The target is an MBL fold hydrolase from unclassified Flavobacteriales.

Target sequence: MMKIKSFTFNPFQENTYIIYNSKKECLIIDPGCYTNEEEKKLYDFVKKNKLNPIKIINTHCHIDHILGNQFVSKTWKIDLHIHINEIEQLNNSENIAKIYGLDEYKPSPKPTHFIRENQKIQLGSYNFKILFTPGHSPGHICLYNEVDNFIISGDVIFKNSIGRTDLPGGDYNTLINSITEKILPINESLKIYAGHGPSTILKDEKETNPFLK

Starting nanobody, numbered sequentially along the chain: EVQVVESGGGLVQPGGSLRLSCAASGFPPGYPPFLYAWYRQAPGNQHERVAIIFKEGFTFYRDSVKGRFTISRDNAKNTGYLQMNSLKSEDTAVYYCATVGVQAGPKKKLGDYWGQGTQVTVSS

Here is the predicted structure of the unmutated complex.
Amino acid sequence: MMKIKSFTFNPFQENTYIIYNSKKECLIIDPGCYTNEEEKKLYDFVKKNKLNPIKIINTHCHIDHILGNQFVSKTWKIDLHIHINEIEQLNNSENIAKIYGLDEYKPSPKPTHFIRENQKIQLGSYNFKILFTPGHSPGHICLYNEVDNFIISGDVIFKNSIGRTDLPGGDYNTLINSITEKILPINESLKIYAGHGPSTILKDEKETNPFLK
Amino acid sequence: EVQVVESGGGLVQPGGSLRLSCAASGFPPGYPPFLYAWYRQAPGNQHERVAIIFKEGFTFYRDSVKGRFTISRDNAKNTGYLQMNSLKSEDTAVYYCATVGVQAGPKKKLGDYWGQGTQVTVSS
């Protein structure tokens, strides 16, 4: 049975997800642990539950979603997977961290794999379909599990909001098109695990989200 | 263009209080600065960060000011504040506000922006 654990880390209150199966294999998505205490929190959860991390996946490479990439990579000897359109953000991450005063940032390792639209990511018998959802950033991806009808959506859609598009590489019309073409057609019972804030349901967002009217 | 203007400095006696304000403008509507940070510089010293507050409300303080200074922000007014209580002579410095954000206009450039500073003097 597949399980999802979330942690909220760093000054941006970013959601890190661990998705694991009954065989204890896990994906670590957007590790945002920044302080030693946050790193320990993630480490202790993986160790206590005897999990075996197999991949790091970034939905996108804004600084808050990658602060823990080096820690996770070194601790469990696993590789980083991103969409190629996030390479420039990742390569610029030390400069971005400096601008935000994030003096303790440990630079992310380089990606070893590039995720493509419609690729399937496996976790044992479970599959995640990659949705390409640019707009908040140029290479943003979501992980969609059709069988259990949930999505790790990063910073595409939030409870009552959507991702900002004013940062370099962002574009509002692109984000709206991504949501309209890739997210809105999905079964309305879709559980949305966002990069910030609480989880939500697609049906609720269709009814109440001011950015989707 | 982004502008950052500090105010509220002055001369106070030890144990006194001051409230510094940091007015920021030139950020796109609906996108306030990601953070406000207060730095200070005494004559002959380097800049040191005193406090920082992120848009989400997270704060960090230099150990020497913890419990005496409180940083806050008003996102509707694009203004940051530093409430300084129980002031000591070693708090004497020029205080600078720094902001981080994307300036208004077509370039979408993330940057840090600094004010010109406001003098705080703590002396008998």

All structures and effects described here are computed predictions, unconfirmed by experiment.

## Mutant 1: E56D and G111A

The E56D/G111A mutant is assessed first, and its predicted binding is far weaker than that of the starting design, which remains the incumbent. Binder E56, in CDR2, lies against target F12 and Q13, while G111, in CDR3, only grazes target I99. The mutant cannot be placed reliably on the target, so neither the shorter acid nor the added methyl group can be singled out.

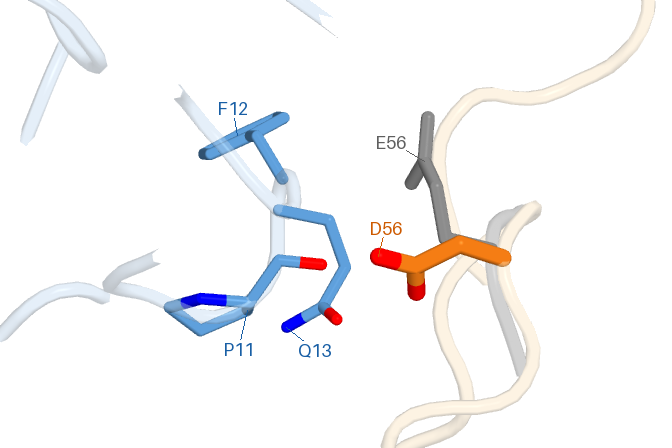
E56D overlaid on the starting pose, with the old side chain gray, the new one orange and target P11, F12 and Q13 blue. In every panel, a dashed line is a polar contact in that particular model; the text counts only contacts that most of the models share.

## Mutant 2: F60K and D112I

Judged against the incumbent, F60K with D112I confers greatly improved predicted binding. In CDR2, F60 rests on target P11, whereas K60 just reaches target E104. In CDR3, a marginal contact between D112 and target I99 becomes nonpolar packing by I112. Binder F58 also loses target Q13. A lysine near an acid and an isoleucine against a hydrophobic side chain are both plausible gains, and both mutations are carried forward.

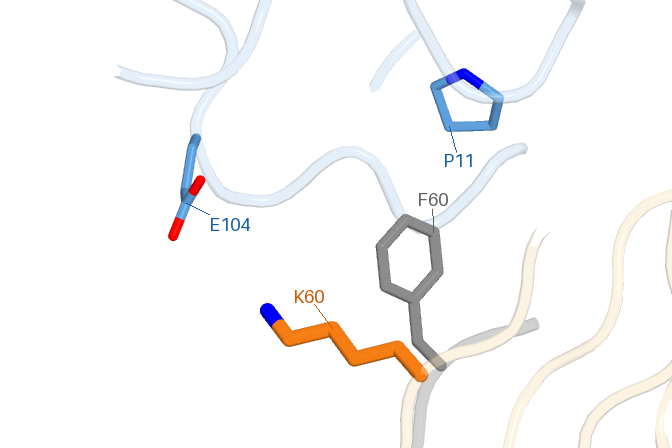
F60K with target P11 and E104.

## Mutant 3: L35F

The L35F mutant shows sharply reduced predicted binding and is discarded. Binder L35, in CDR1, sits against target Y100. The larger, rigid ring may not fit there, but no dependable pose is available to check this.

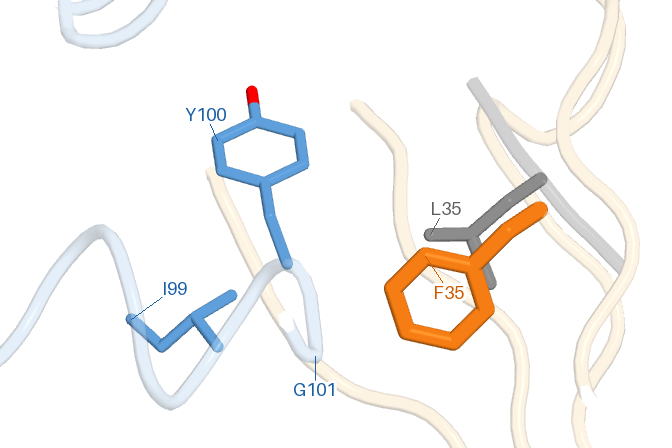
L35F with target I99, Y100 and G101.

## Mutant 4: E56I

Following E56I, modelled binding is greatly reduced, and the incumbent stands. The isoleucine keeps the contact with target Q13 but exchanges target F12 for P11. A close approach between like charges, binder K55 and target R164, disappears without rescuing the mutant. The site may prefer the reach and polar tip of glutamate to a branched hydrophobic side chain.

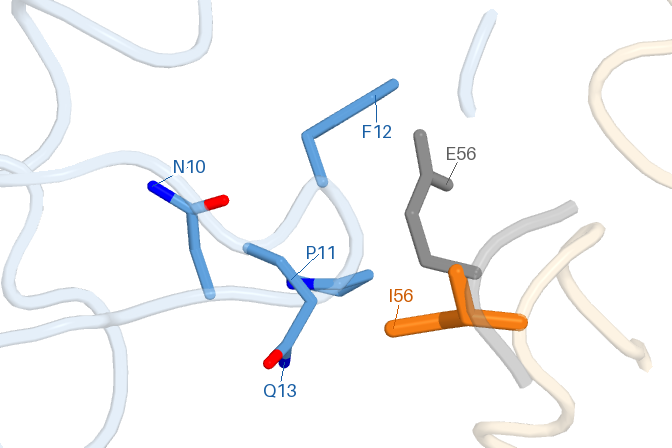
E56I with target N10, P11, F12 and Q13.

## Mutant 5: F58Y and L110I

For F58Y with L110I, predicted binding is far weaker than that of the incumbent, and neither mutation is kept. CDR2 position 58 contacts target P11 with either ring. In CDR3, L110 lies on the target helix at I96, I99 and Y100, whereas I110 meets target loop residues L167 and P168. The binder shifts, and its E56 loses target F12. Leaving the helix may be the cost, although the two mutations are not separated.

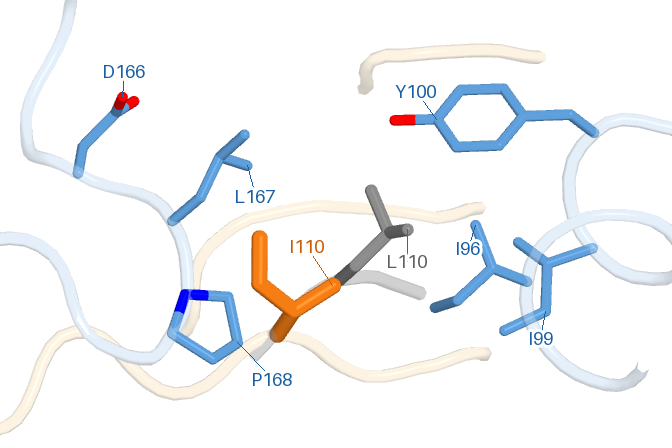
L110I with target I96, I99, Y100, D166, L167 and P168.

## Mutant 6: F58W

Relative to the incumbent, F58W confers improved predicted binding and is carried forward. The tryptophan retains target P11 and also reaches target Y34, while binder K108 loses contact with target L167. The broader indole ring probably helps by covering more of these target loops.

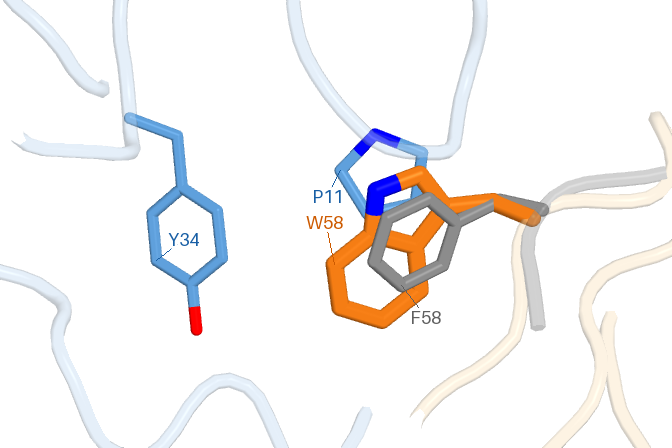
F58W with target P11 and Y34.

## Mutant 7: W58Y

The W58Y mutant shows reduced computed binding, so W58 stays. Tyrosine holds target P11 but no longer reaches target Y34, leaving the same contact as phenylalanine. This suggests that a hydroxyl group cannot substitute for the surface of a second ring.

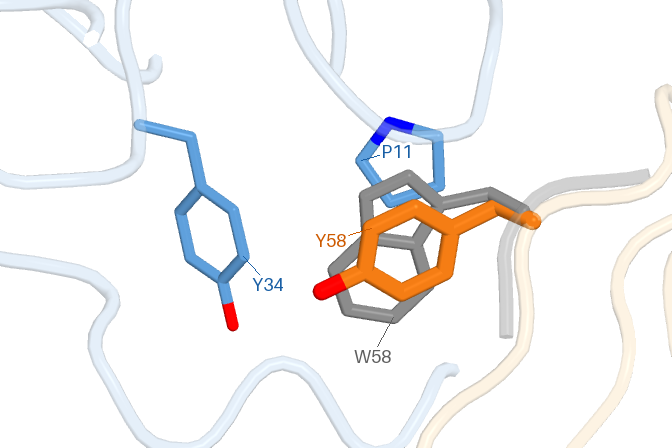
W58Y with target P11 and Y34.

## Mutant 8: Y31H and W58Y

Following Y31H and W58Y, predicted binding is reduced, and the incumbent is retained. Histidine at CDR1 position 31 lies against target R164, as tyrosine does, while binder Y58 again keeps target P11 and loses target Y34. W58Y is unfavorable by itself and could account for the result, leaving the effect of Y31H unclear.

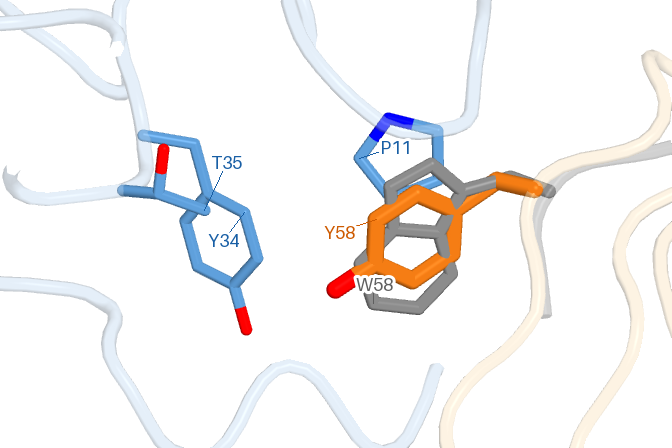
W58Y with target P11, Y34 and T35.

## Mutant 9: P28T and F54W

The P28T/F54W mutant is predicted to bind more strongly than the incumbent and replaces it. In CDR1, P28 scarcely meets target D166, whereas T28 rests against it and forms a hydrogen bond. In CDR2, W54 keeps target P11, trades target F12 for L102 and hydrogen-bonds to the backbone of target Y100. Each new side chain supplies a donor that the old one lacks, so either could contribute.

Elsewhere, binder F34 gains target F12, and binder W58 moves from target Y34 to N10 and T35. Binder R49 loses its hydrogen bond to the target G101 backbone, and binder K55 is no longer close to target R164.

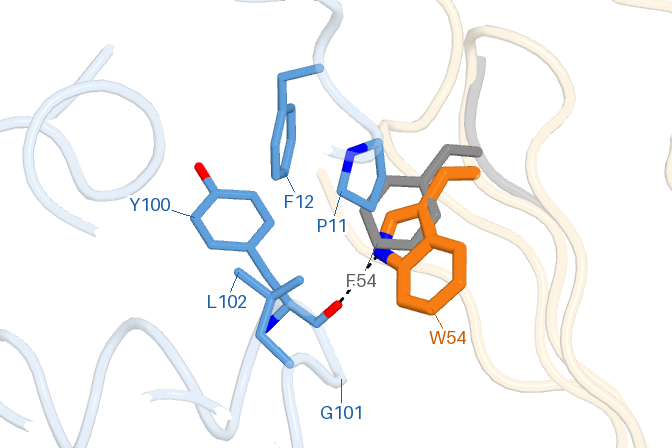
F54W with target P11, F12, Y100, G101 and L102.

## Mutant 10: F34Y

Judged against the incumbent, F34Y confers diminished predicted binding and is not kept. Binder F34, in CDR1, sits among target F12, Y100, R164 and L167. Tyrosine preserves these contacts and adds a hydrogen bond to target R164, but binder L110 loses target P168. The new bond may not repay the cost of fitting a hydroxyl group into a largely nonpolar site.

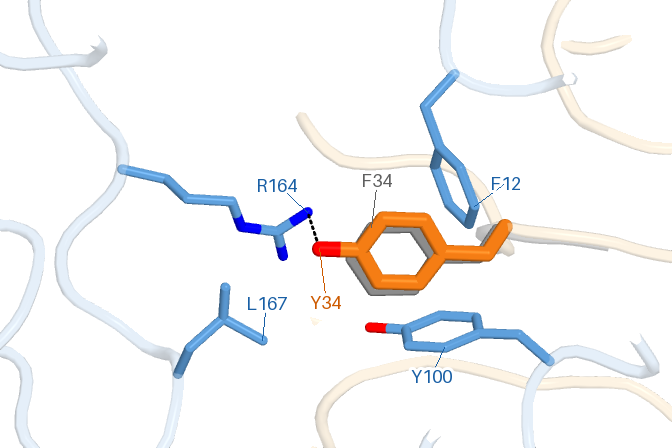
F34Y with target F12, Y100, R164 and L167.

## Mutant 11: F34W and V102N

The F34W/V102N mutant shows greatly reduced modelled binding and is set aside. Binder W34 keeps target F12, Y100 and R164 but loses L167. In CDR3, V102 lies against target D166 and L167, while N102 retains the latter and hydrogen-bonds to the backbone of the former. Binder Y31 gains target D166, and a salt bridge from binder K60 to target D103 is lost. Excess bulk at position 34, polarity at position 102 or both may be responsible.

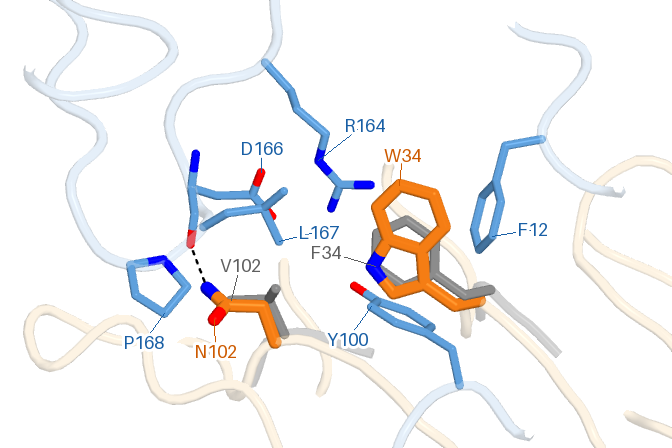
F34W and V102N with target F12, Y100, R164, D166, L167 and P168.

## Mutant 12: F34R and I112M

Following F34R and I112M, predicted binding is reduced, and neither is retained. Binder R34 still meets target F12 and Y100, but it loses target L167 and brings a positive charge close to target R164. Binder M112 contacts target I99 as isoleucine does, although binder L110 loses that residue. Binder Y31 and W54 gain target D166 and G101, respectively. Charge repulsion is a likely cause, but a contribution from methionine cannot be excluded.

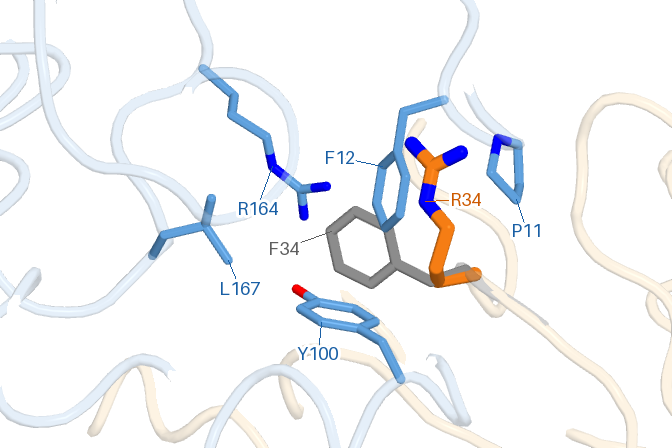
F34R with target P11, F12, Y100, R164 and L167.

## Mutant 13: Y31H and V102M

For Y31H with V102M, computed binding is weaker than that of the incumbent, which stays in place. Binder H31 maintains the contact with target R164, and binder M102 adds target P168 to D166 and L167. However, binder F34 loses target F12, and binder K55 again approaches the like charge of target R164. These indirect changes may outweigh the extra reach of methionine, though they cannot be assigned to one mutation.

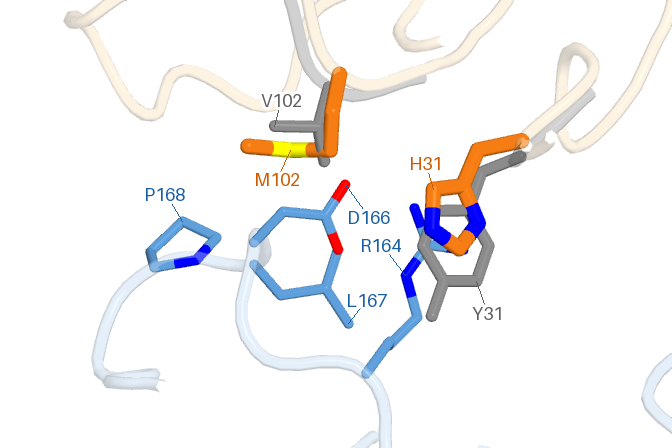
V102M and Y31H with target R164, D166, L167 and P168.

## Mutant 14: K108V

Compared with the incumbent, K108V confers greatly diminished predicted binding and is discarded. In CDR3, K108 lies along target D166 and hydrogen-bonds to the backbone of target G170. Valine, short and without a side-chain donor, meets target L167 and P168 instead. Binder Y31 gains target D166, but binder T28 loses both its packing and its hydrogen bond there, and binder F34 loses target F12. The lysine thus appears to anchor this target loop and support the CDR1 contacts.

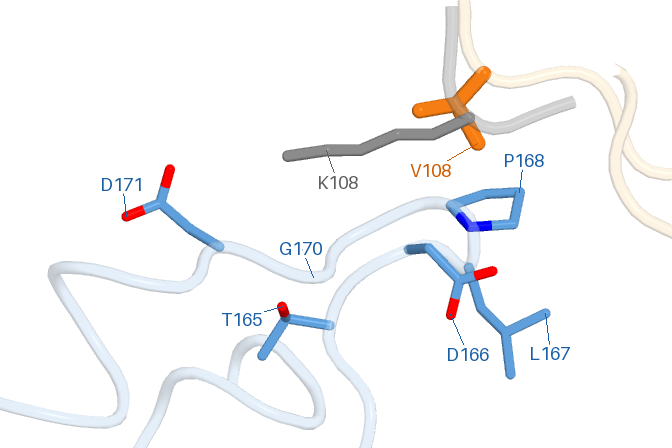
K108V with target T165, D166, L167, P168, G170 and D171.

## Mutant 15: W54I and E56R

The W54I/E56R mutant shows much weaker predicted binding, leaving the incumbent unchanged. Binder I54 touches target P11 and F12 but forfeits target L102 and the hydrogen bond to the target Y100 backbone. Binder R56 makes no persistent contact, whereas glutamate meets target F12 and Q13. Either loss in CDR2 could explain the drop.

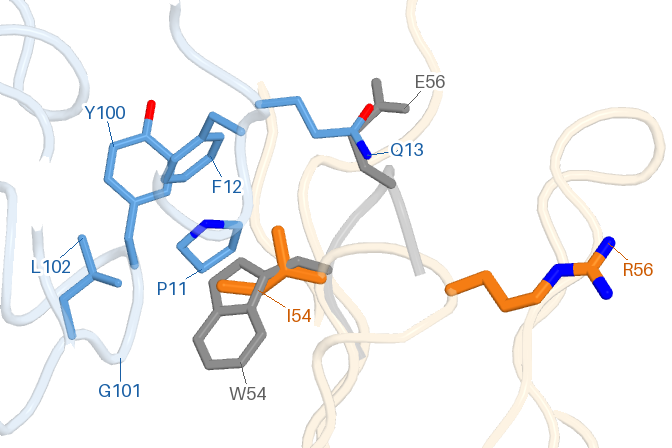
W54I and E56R with target P11, F12, Q13, Y100, G101 and L102.

## Mutant 16: T28V and W54R

Following T28V and W54R, modelled binding falls steeply, and the pair is dropped. Valine lacks the hydroxyl group that suits binder T28 to target D166, and arginine puts a charge where binder W54 meets the nonpolar target residues P11 and L102. No reliable pose emerges, so these explanations rest on the incumbent's contacts alone.

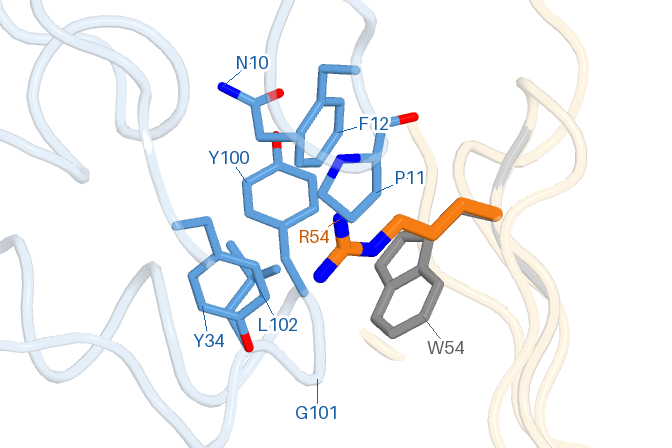
W54R overlaid on the incumbent's pose, with target N10, P11, F12, Y34, Y100, G101 and L102.

## Mutant 17: I112D

The I112D reversion is predicted to bind more weakly than the incumbent, so I112 is kept. Isoleucine rests on target I99, whereas aspartate finds no stable partner, and binder L110 also loses target I99. This single change supports a hydrophobic residue at position 112 and suggests that D112I contributes to the gain in mutant 2.

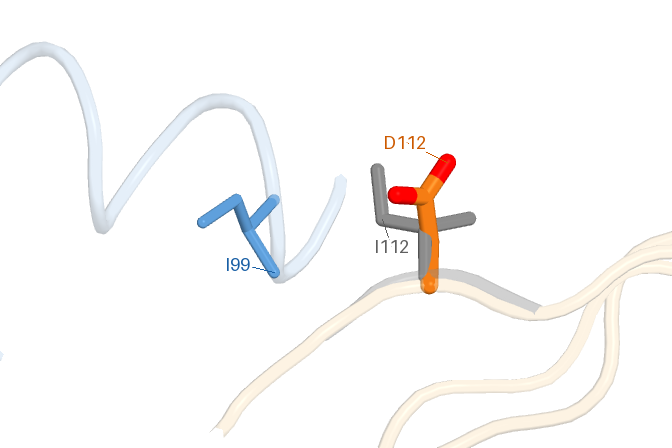
I112D with target I99.

## Final design and target preferences

The best design is mutant 9, which carries P28T, F54W, F58W, F60K and D112I. Its predicted binding is far stronger than that of the starting nanobody, and its interface is modelled with confidence.

Final sequence: EVQVVESGGGLVQPGGSLRLSCAASGFTPGYPPFLYAWYRQAPGNQHERVAIIWKEGWTKYRDSVKGRFTISRDNAKNTGYLQMNSLKSEDTAVYYCATVGVQAGPKKKLGIYWGQGTQVTVSS

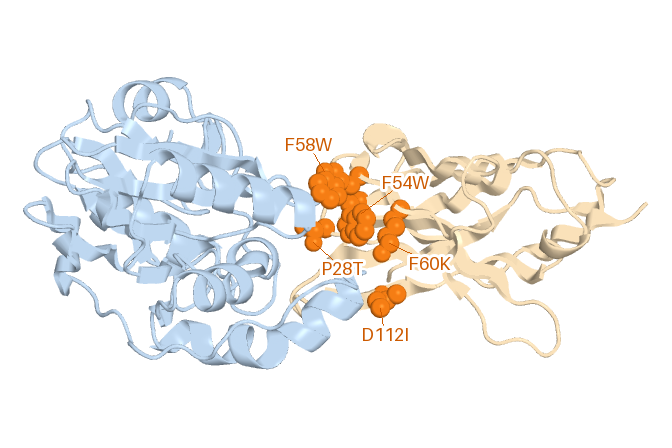
The final complex, with the target pale blue, the binder pale orange and the side chains that differ from the start as orange spheres.

The predictions favor a hydrophobic center, with binder L35, V100, L110 and I112 covering the target helix at I99 and Y100, and binder F34 seated among target F12, Y100, R164 and L167. In CDR2 they favor tryptophans flanking target P11: W58 extends to target N10, T35 and E38, and W54 hydrogen-bonds to the target Y100 backbone. Glutamate is preferred at binder position 56, against target F12 and Q13.

Polar contacts surround this center. Binder K108 and T28 hydrogen-bond to the target G170 backbone and D166, respectively. Binder K60 pairs with target D103 and E104, and framework R49 also pairs with target D103. The individual benefits of T28, W54 and K60 remain inferences, since each is changed only alongside another mutation.

The predictions disfavor phenylalanine at binder position 35, isoleucine at 56, a smaller ring at 58, valine at 108 and aspartate at 112. Tyrosine at position 34 also fares worse despite an added hydrogen bond, which suggests that fit matters more there than an extra polar contact.